# Mutating a minibinder against a BolA family regulator

The target is a BolA family transcriptional regulator from Pseudomonadota.

Target sequence: MQETRLELIKQRLTTALQPTVLIVEDESAKHHGHPGASTGMGHFAVTIASPLFKDHNLLECHRLVYDALGSLMQTDIHALKLKIIT

Starting binder: MDKIEKDLMELVARNLEEGKKEVLDAVSLSDEQLAELKIKMKFETKIYKQIAQNFYSNGHVKNEEQVKKLASEIKKSFIEALMEIVKEIKSR

Here is the predicted structure of the unmutated complex.
């Protein structure tokens, strides 16, 4: 079974940030009706804590997460709600 | 909010300065490279606008109109940076 964007997001964040808390939710169907498009870009919510956030301000922590997701922000993630737990 | 806004715009400015340096170290800017630069600038604009929105959603910025103005300033900054890069490359 081809895996969801959800699992791809989890893998990228786990590899890059070694989070101690990681919750990833696909909110695409929850927030608007989709006609069943094949693209798969969606709305996601991430809650994350990482030891790598130490010594970084909140803006830098946000940037670290988006950098970890990299190209997914262009291909798979239309919008990301992000909660940083420090 | 003034500190958070200043910190965000400073981060945007630093990212733009680093990006400009990378592009200007190139010998030329082909049509393909220009297209890639535009895509990169659109991506960076999206990232910083998302950061601003997340600060509003998480309560770090309380004024939604401030977030909208910040998002507009971010987009303008990236467009202006692109224009500067193209102008400088053509002047070589």
């Amino acid at each position: 079974m081809q895996e969801t964007r959800l699992e791809l997001i989890k893998q990228r964040l786990t590899t890059a940030l070694q989070p101690t808390v990681l919750i990833v939710e696909d909110e695409s169907a929850k927030h608007h009706g989709h006609p069943g498009a094949s693209t798969g870009m969606g709305h996601f919510a991430v809650t994350i804590a990482s030891p790598l956030f130490k010594d970084h301000n909140l803006l830098e922590c946000h940037r670290l997460v988006y950098d970890a997701l990299g190209s997914l922000m262009q291909t798979d993630i239309h919008a990301l709600k992000l909660k940083i737990i420090t | 909010m003034d500190k958070i806004e200043k910190d965000l715009m400073e981060l945007v400015a630093r990212n733009l300065e680093e990006g400009k340096k990378e592009v200007l170290d190139a010998v030329s800017l082909s049509d393909e490279q220009l297209a890639e630069l535009k895509i990169k600038m659109k991506f960076e604009t999206k990232i910083y606008k998302q950061i601003a929105q997340n600060f509003y959603s998480n309560g770090h910025v309380k004024n939604e109109e401030q977030v909208k103005k910040l998002a507009s300033e971010i987009k303008k900054s990236f467009i202006e940076a692109l224009m500067e890069i193209v102008k400088e490359i053509k002047s070589r």

Every structure and every change in binding described here is computed, not measured.

## The binder's first helix

The first mutant is I4->W, at a helix 1 position that makes no steady contact with the target. The mutation is predicted to leave affinity about where it was. The tryptophan only grazes target L59, and binder N54 loses its hydrogen bond to the backbone of target L80. The starting design remains the baseline, the one each mutant is built from and compared with.

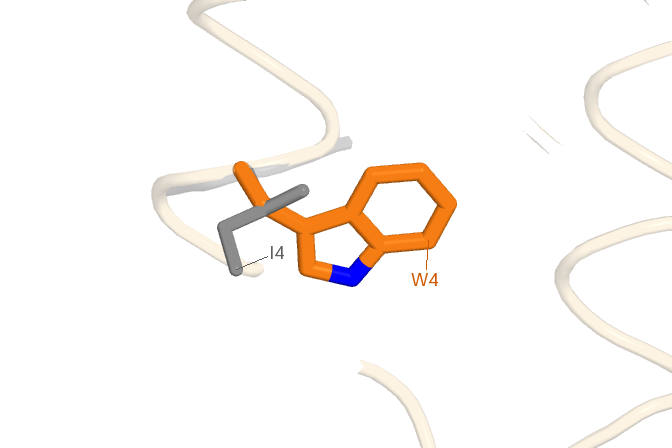
Close-up of I4->W, with the old side chain gray and the new one orange; target residues, otherwise blue, are too distant to be drawn. Each close-up shows one of several predicted models, with close polar atoms joined by dashes; the discussion ignores those that don't recur across predictions.

## Helix 2 and the surface it faces

F43->Y adds a hydroxyl to a helix 2 ring that rests against target G70, M73 and Q74. Relative to the baseline, the modelled association is essentially unaltered. The tyrosine still touches M73 and Q74 and forms a hydrogen bond to the backbone of G70. That bond may only repay the cost of taking the hydroxyl out of water, and the mutation is not kept.

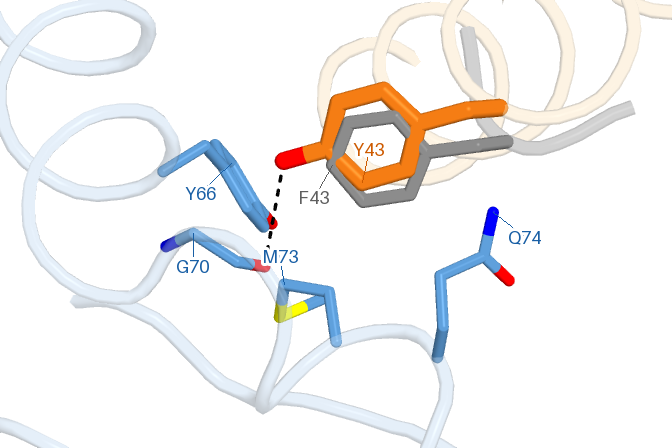
F43->Y beside target Y66, G70, M73 and Q74.

Y48->E puts an acid in place of the helix 2 tyrosine that lies against target R63. This variant is dropped, as it is predicted to bind far worse. A glutamate near an arginine might suggest a salt bridge, but the mutant cannot be reliably placed on the target. The ring probably offers the arginine a broad surface that glutamate cannot supply.

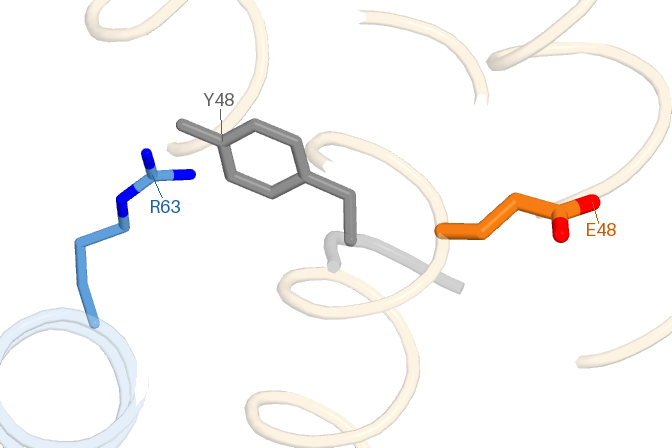
Y48->E laid onto the baseline's pose, with target R63.

Y48->D replaces the same tyrosine, next to target R63, with a shorter acid. Predicted binding deteriorates sharply, again with no trustworthy pose to inspect. Since both acids fail, the likely problem is the lost ring or the added charge, and these mutants cannot separate the two.

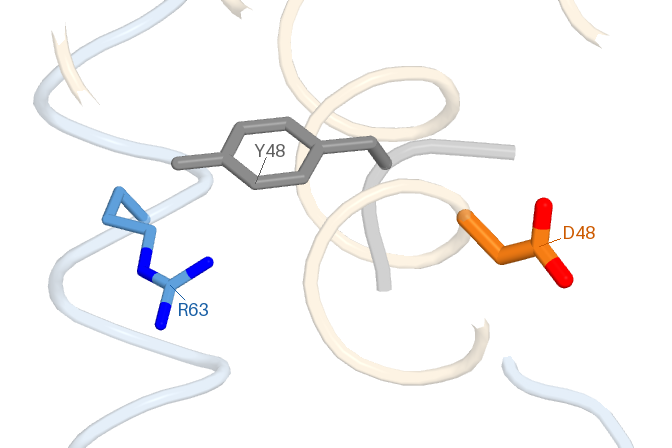
Y48->D superimposed on the baseline's pose, next to target R63.

F43->S swaps the ring that touches target G70, M73 and Q74 for a small polar group. The mutation is expected to spare affinity without improving it, so F43 stays. The serine contacts only Q74, to which it hydrogen-bonds, and binder I47 loses touch with target M73. An aromatic ring seems to be dispensable at position 43.

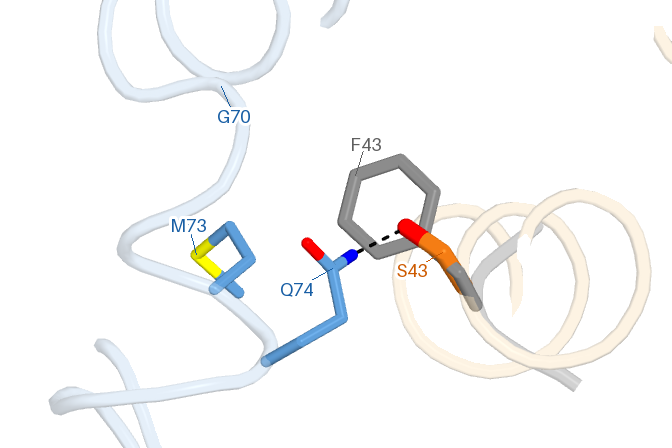
F43->S with target G70, M73 and Q74.

N54->F changes a residue further along helix 2. The asparagine hydrogen-bonds to target Y66 and to the backbone of L80 and L82 in a target strand, and it also leans on L82. Compared with the baseline, the computed association is much weaker, and no dependable binding pose emerges. Phenylalanine's side chain can make none of those hydrogen bonds and may be too bulky for the space.

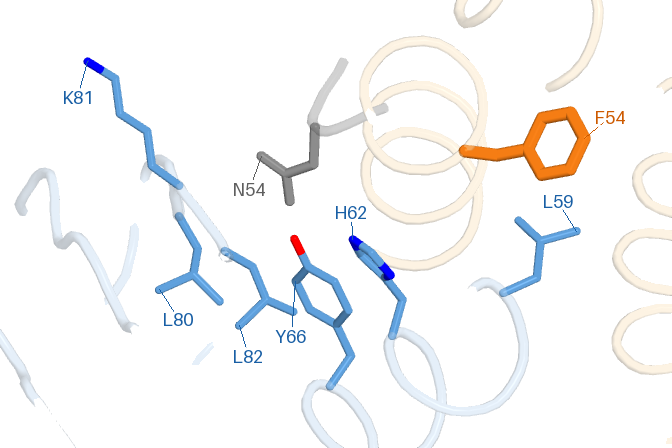
N54->F laid onto the baseline's pose, among target L59, H62, Y66, L80, K81 and L82.

I51->M puts a longer, more flexible side chain where helix 2 meets target H62 and Y66. The prediction is no gain and no loss, so the isoleucine remains. Methionine keeps both contacts and reaches target L59, while binder Y48 loses its packing against target R63. The two changes may offset each other.

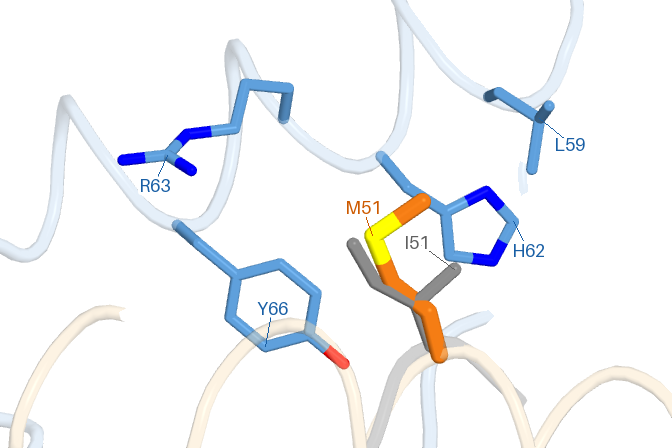
I51->M facing target L59, H62, R63 and Y66.

F43->L trades the ring beside target G70, M73 and Q74 for a branched aliphatic side chain. Predicted binding improves, and this mutant becomes the baseline. Leucine keeps M73 and Q74 but gives up G70, while binder I47 exchanges its contact with target M73 for one with R63. Since neither tyrosine nor serine helps, a medium-sized hydrophobic group may fit best, covering the methionine while letting the helix settle.

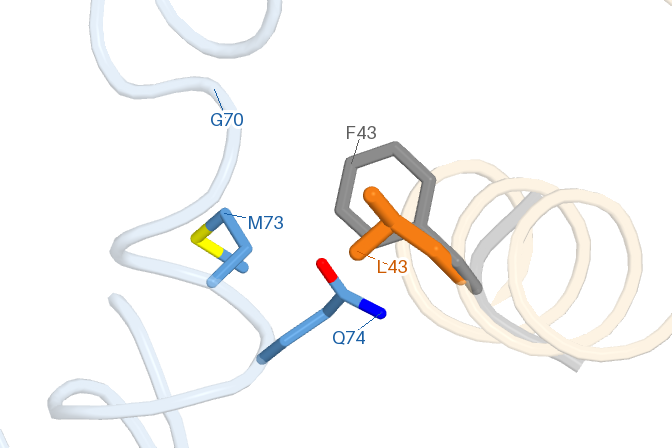
F43->L alongside target G70, M73 and Q74.

## The binder's third helix

M83->K places a positive charge on helix 3, where the methionine has no lasting contact with the target. The mutation has little effect on predicted affinity and is set aside. The lysine does not engage the target either, which probably explains the result.

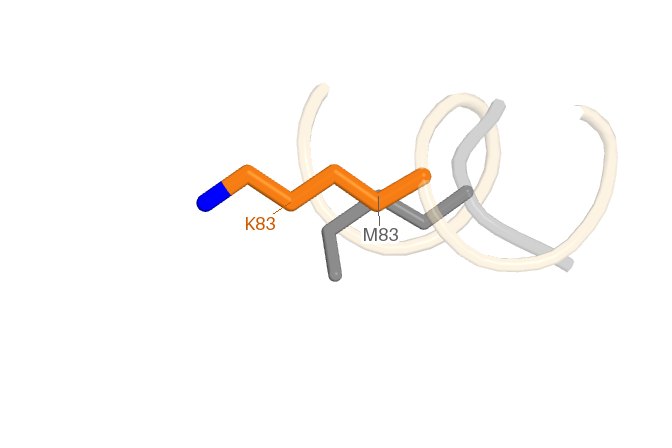
M83->K, with no target residue near enough to draw.

E73->A removes a negative charge from another helix 3 position without a steady target partner. The modelled association matches the baseline, which stays as it is. Alanine generally suits a helix, but here it adds nothing to the interface.

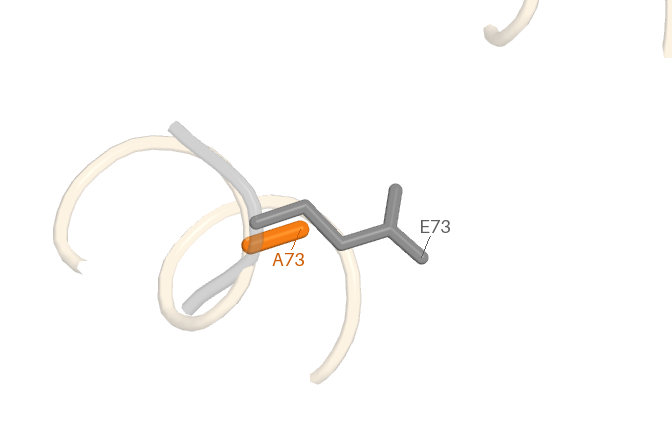
E73->A on the binder, with no target residue within drawing range.

## Helix 2 along target residues 63 to 80

K46->E reverses a charge on helix 2. The lysine hydrogen-bonds to the backbone of target M73, I77 and H78, and also lies against M73 and H78. The variant is predicted to bind worse and is discarded. Glutamate finds no stable contact, presumably because backbone carbonyls need a hydrogen-bond donor, which a carboxylate is not. Binder Q50 gains a hydrogen bond to target Y66, but binder I47 loses target R63 and binder N54 loses its bond to target L80.

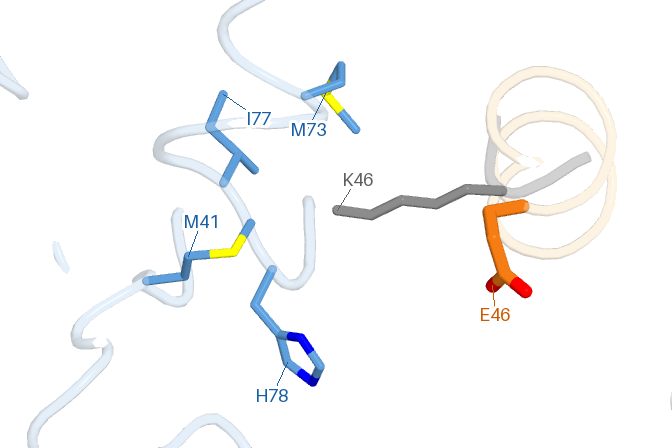
K46->E with target M41, M73, I77 and H78.

I39->F enlarges a helix 2 residue that only brushes target Q74. Computed binding holds steady, and the mutation is not carried forward. The phenylalanine settles against target S71 and Q74, and its backbone hydrogen-bonds to Q74. These contacts may be too peripheral to matter.

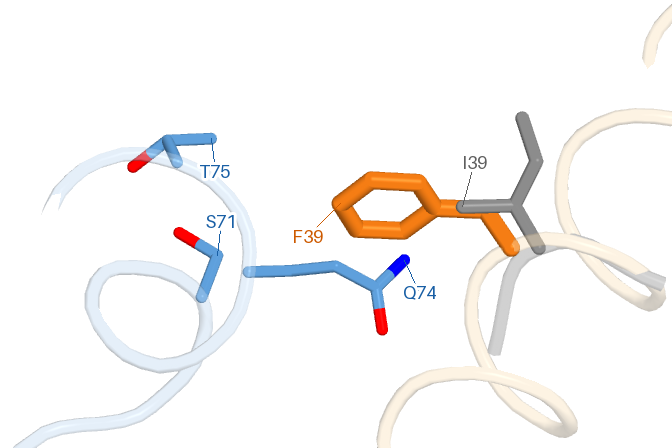
I39->F near target S71, Q74 and T75.

E44->L replaces the helix 2 glutamate that forms a salt bridge with target R63. The mutation is predicted to boost affinity greatly, and it joins F43->L in the baseline. Leucine makes only glancing contact with R63. Binder Q50 gains a hydrogen bond to the backbone of target H78, while binder L11 and I47 lose their contacts with target L59 and R63, respectively.

The contacts do not readily explain so large a gain. Perhaps the salt bridge barely pays for stripping water from its charges, and leucine steadies the helix or lets it sit more favorably.

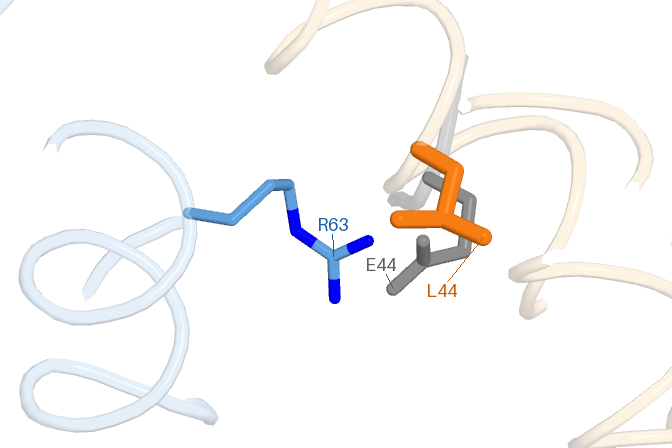
E44->L opposite target R63.

L43->I moves the branch point of the side chain that touches target M73 and Q74. Relative to the new baseline, the predicted association is about the same, so leucine stays. Isoleucine retains only Q74. Binder K46 loses its bonds to the backbone of target M73 and I77, binder Q50 loses target A79, and binder S77 picks up target L59. Despite this reshuffling, the result fits the idea that position 43 suits a medium-sized aliphatic group.

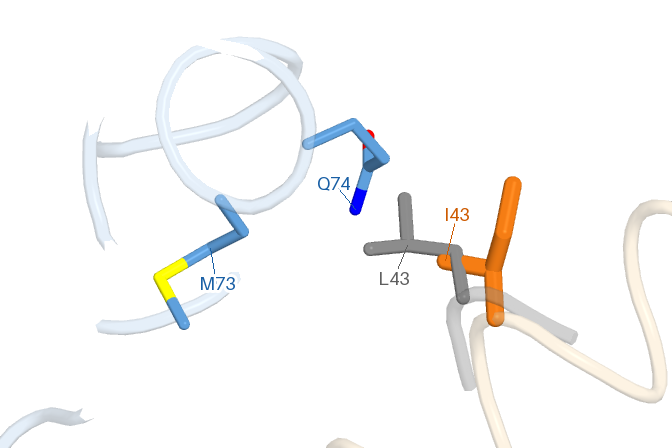
L43->I with target M73 and Q74.

Q50->I removes a helix 2 amide that hydrogen-bonds to the backbone of target H78 and L80 and sits against A79. This variant is dropped, with far worse binding predicted. Isoleucine touches target Y66 instead and makes neither bond. As with binder N54, hydrophobic bulk appears to be a poor substitute for an amide that pairs with the target's backbone.

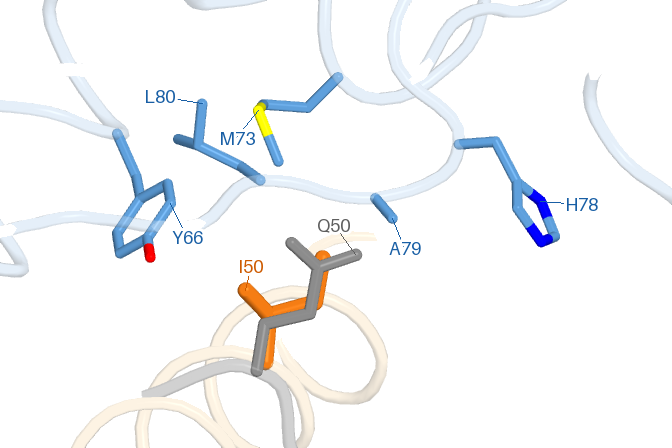
Q50->I among target Y66, M73, H78, A79 and L80.

## Back on helix 1

R14->K exchanges one positive side chain for another at a helix 1 position with no persistent target contact. Predicted binding is essentially unchanged, and the arginine is retained. The lysine likewise finds no steady partner on the target.

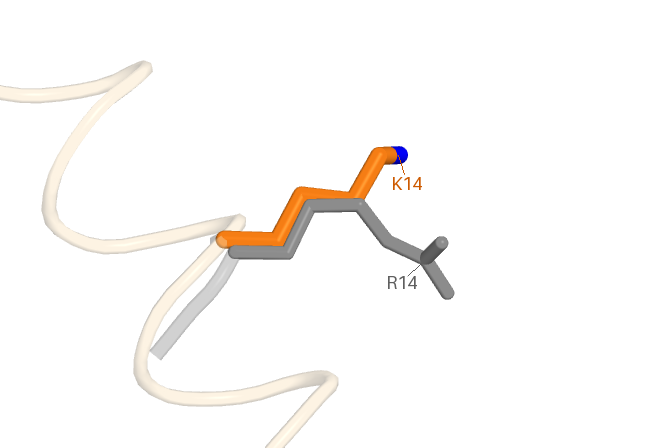
R14->K, with no target residue close enough to appear.

## What this target wants from a binder

The best design overall is F43->L + E44->L. It is predicted to bind far better than the starting design, and its interface is modelled with confidence.

Final binder: MDKIEKDLMELVARNLEEGKKEVLDAVSLSDEQLAELKIKMKLLTKIYKQIAQNFYSNGHVKNEEQVKKLASEIKKSFIEALMEIVKEIKSR

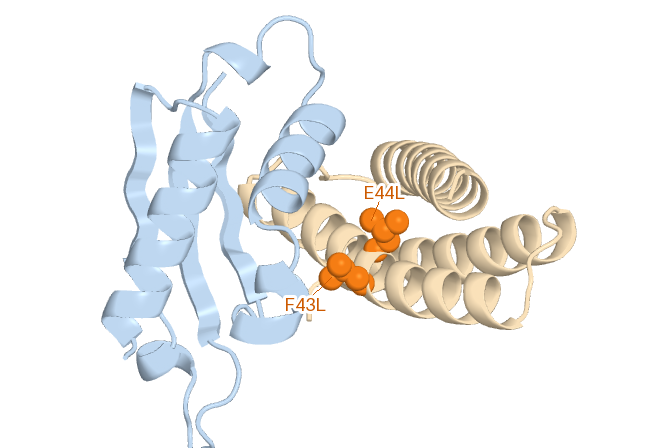
The whole final complex, with the target pale blue, the binder pale orange and the side chains changed by F43->L + E44->L as orange spheres.

The predictions favor a binder whose second helix offers hydrogen bonds to the target's backbone. In the final design, binder K46 bonds to target M73 and I77, binder Q50 to target H78 and L80, and binder N54 to target L82 as well as the side chain of Y66. That argues for a positively charged donor at 46 and amides at 50 and 54. Binder N58 also bonds to the backbone of target L82, though no mutant tests it.

Beside these polar contacts runs a band of packing. Binder Y48 lies against target R63 and hydrogen-bonds to it, and is best left as tyrosine. Binder I51 covers target L59, H62, R63 and Y66, and methionine is tolerated there. Binder I47, F55 and H60 extend the band from target Y66 to L58, but their importance is untested. The predictions prefer leucine or isoleucine at binder position 43, and leucine over the salt-bridging glutamate at 44.

They disfavor acids at binder positions 44, 46 and 48, even where target R63 seems to invite one, and hydrophobic replacements for the amides at 50 and 54. The mutations tried on helices 1 and 3, and the extra bulk at position 39, bring no predicted benefit.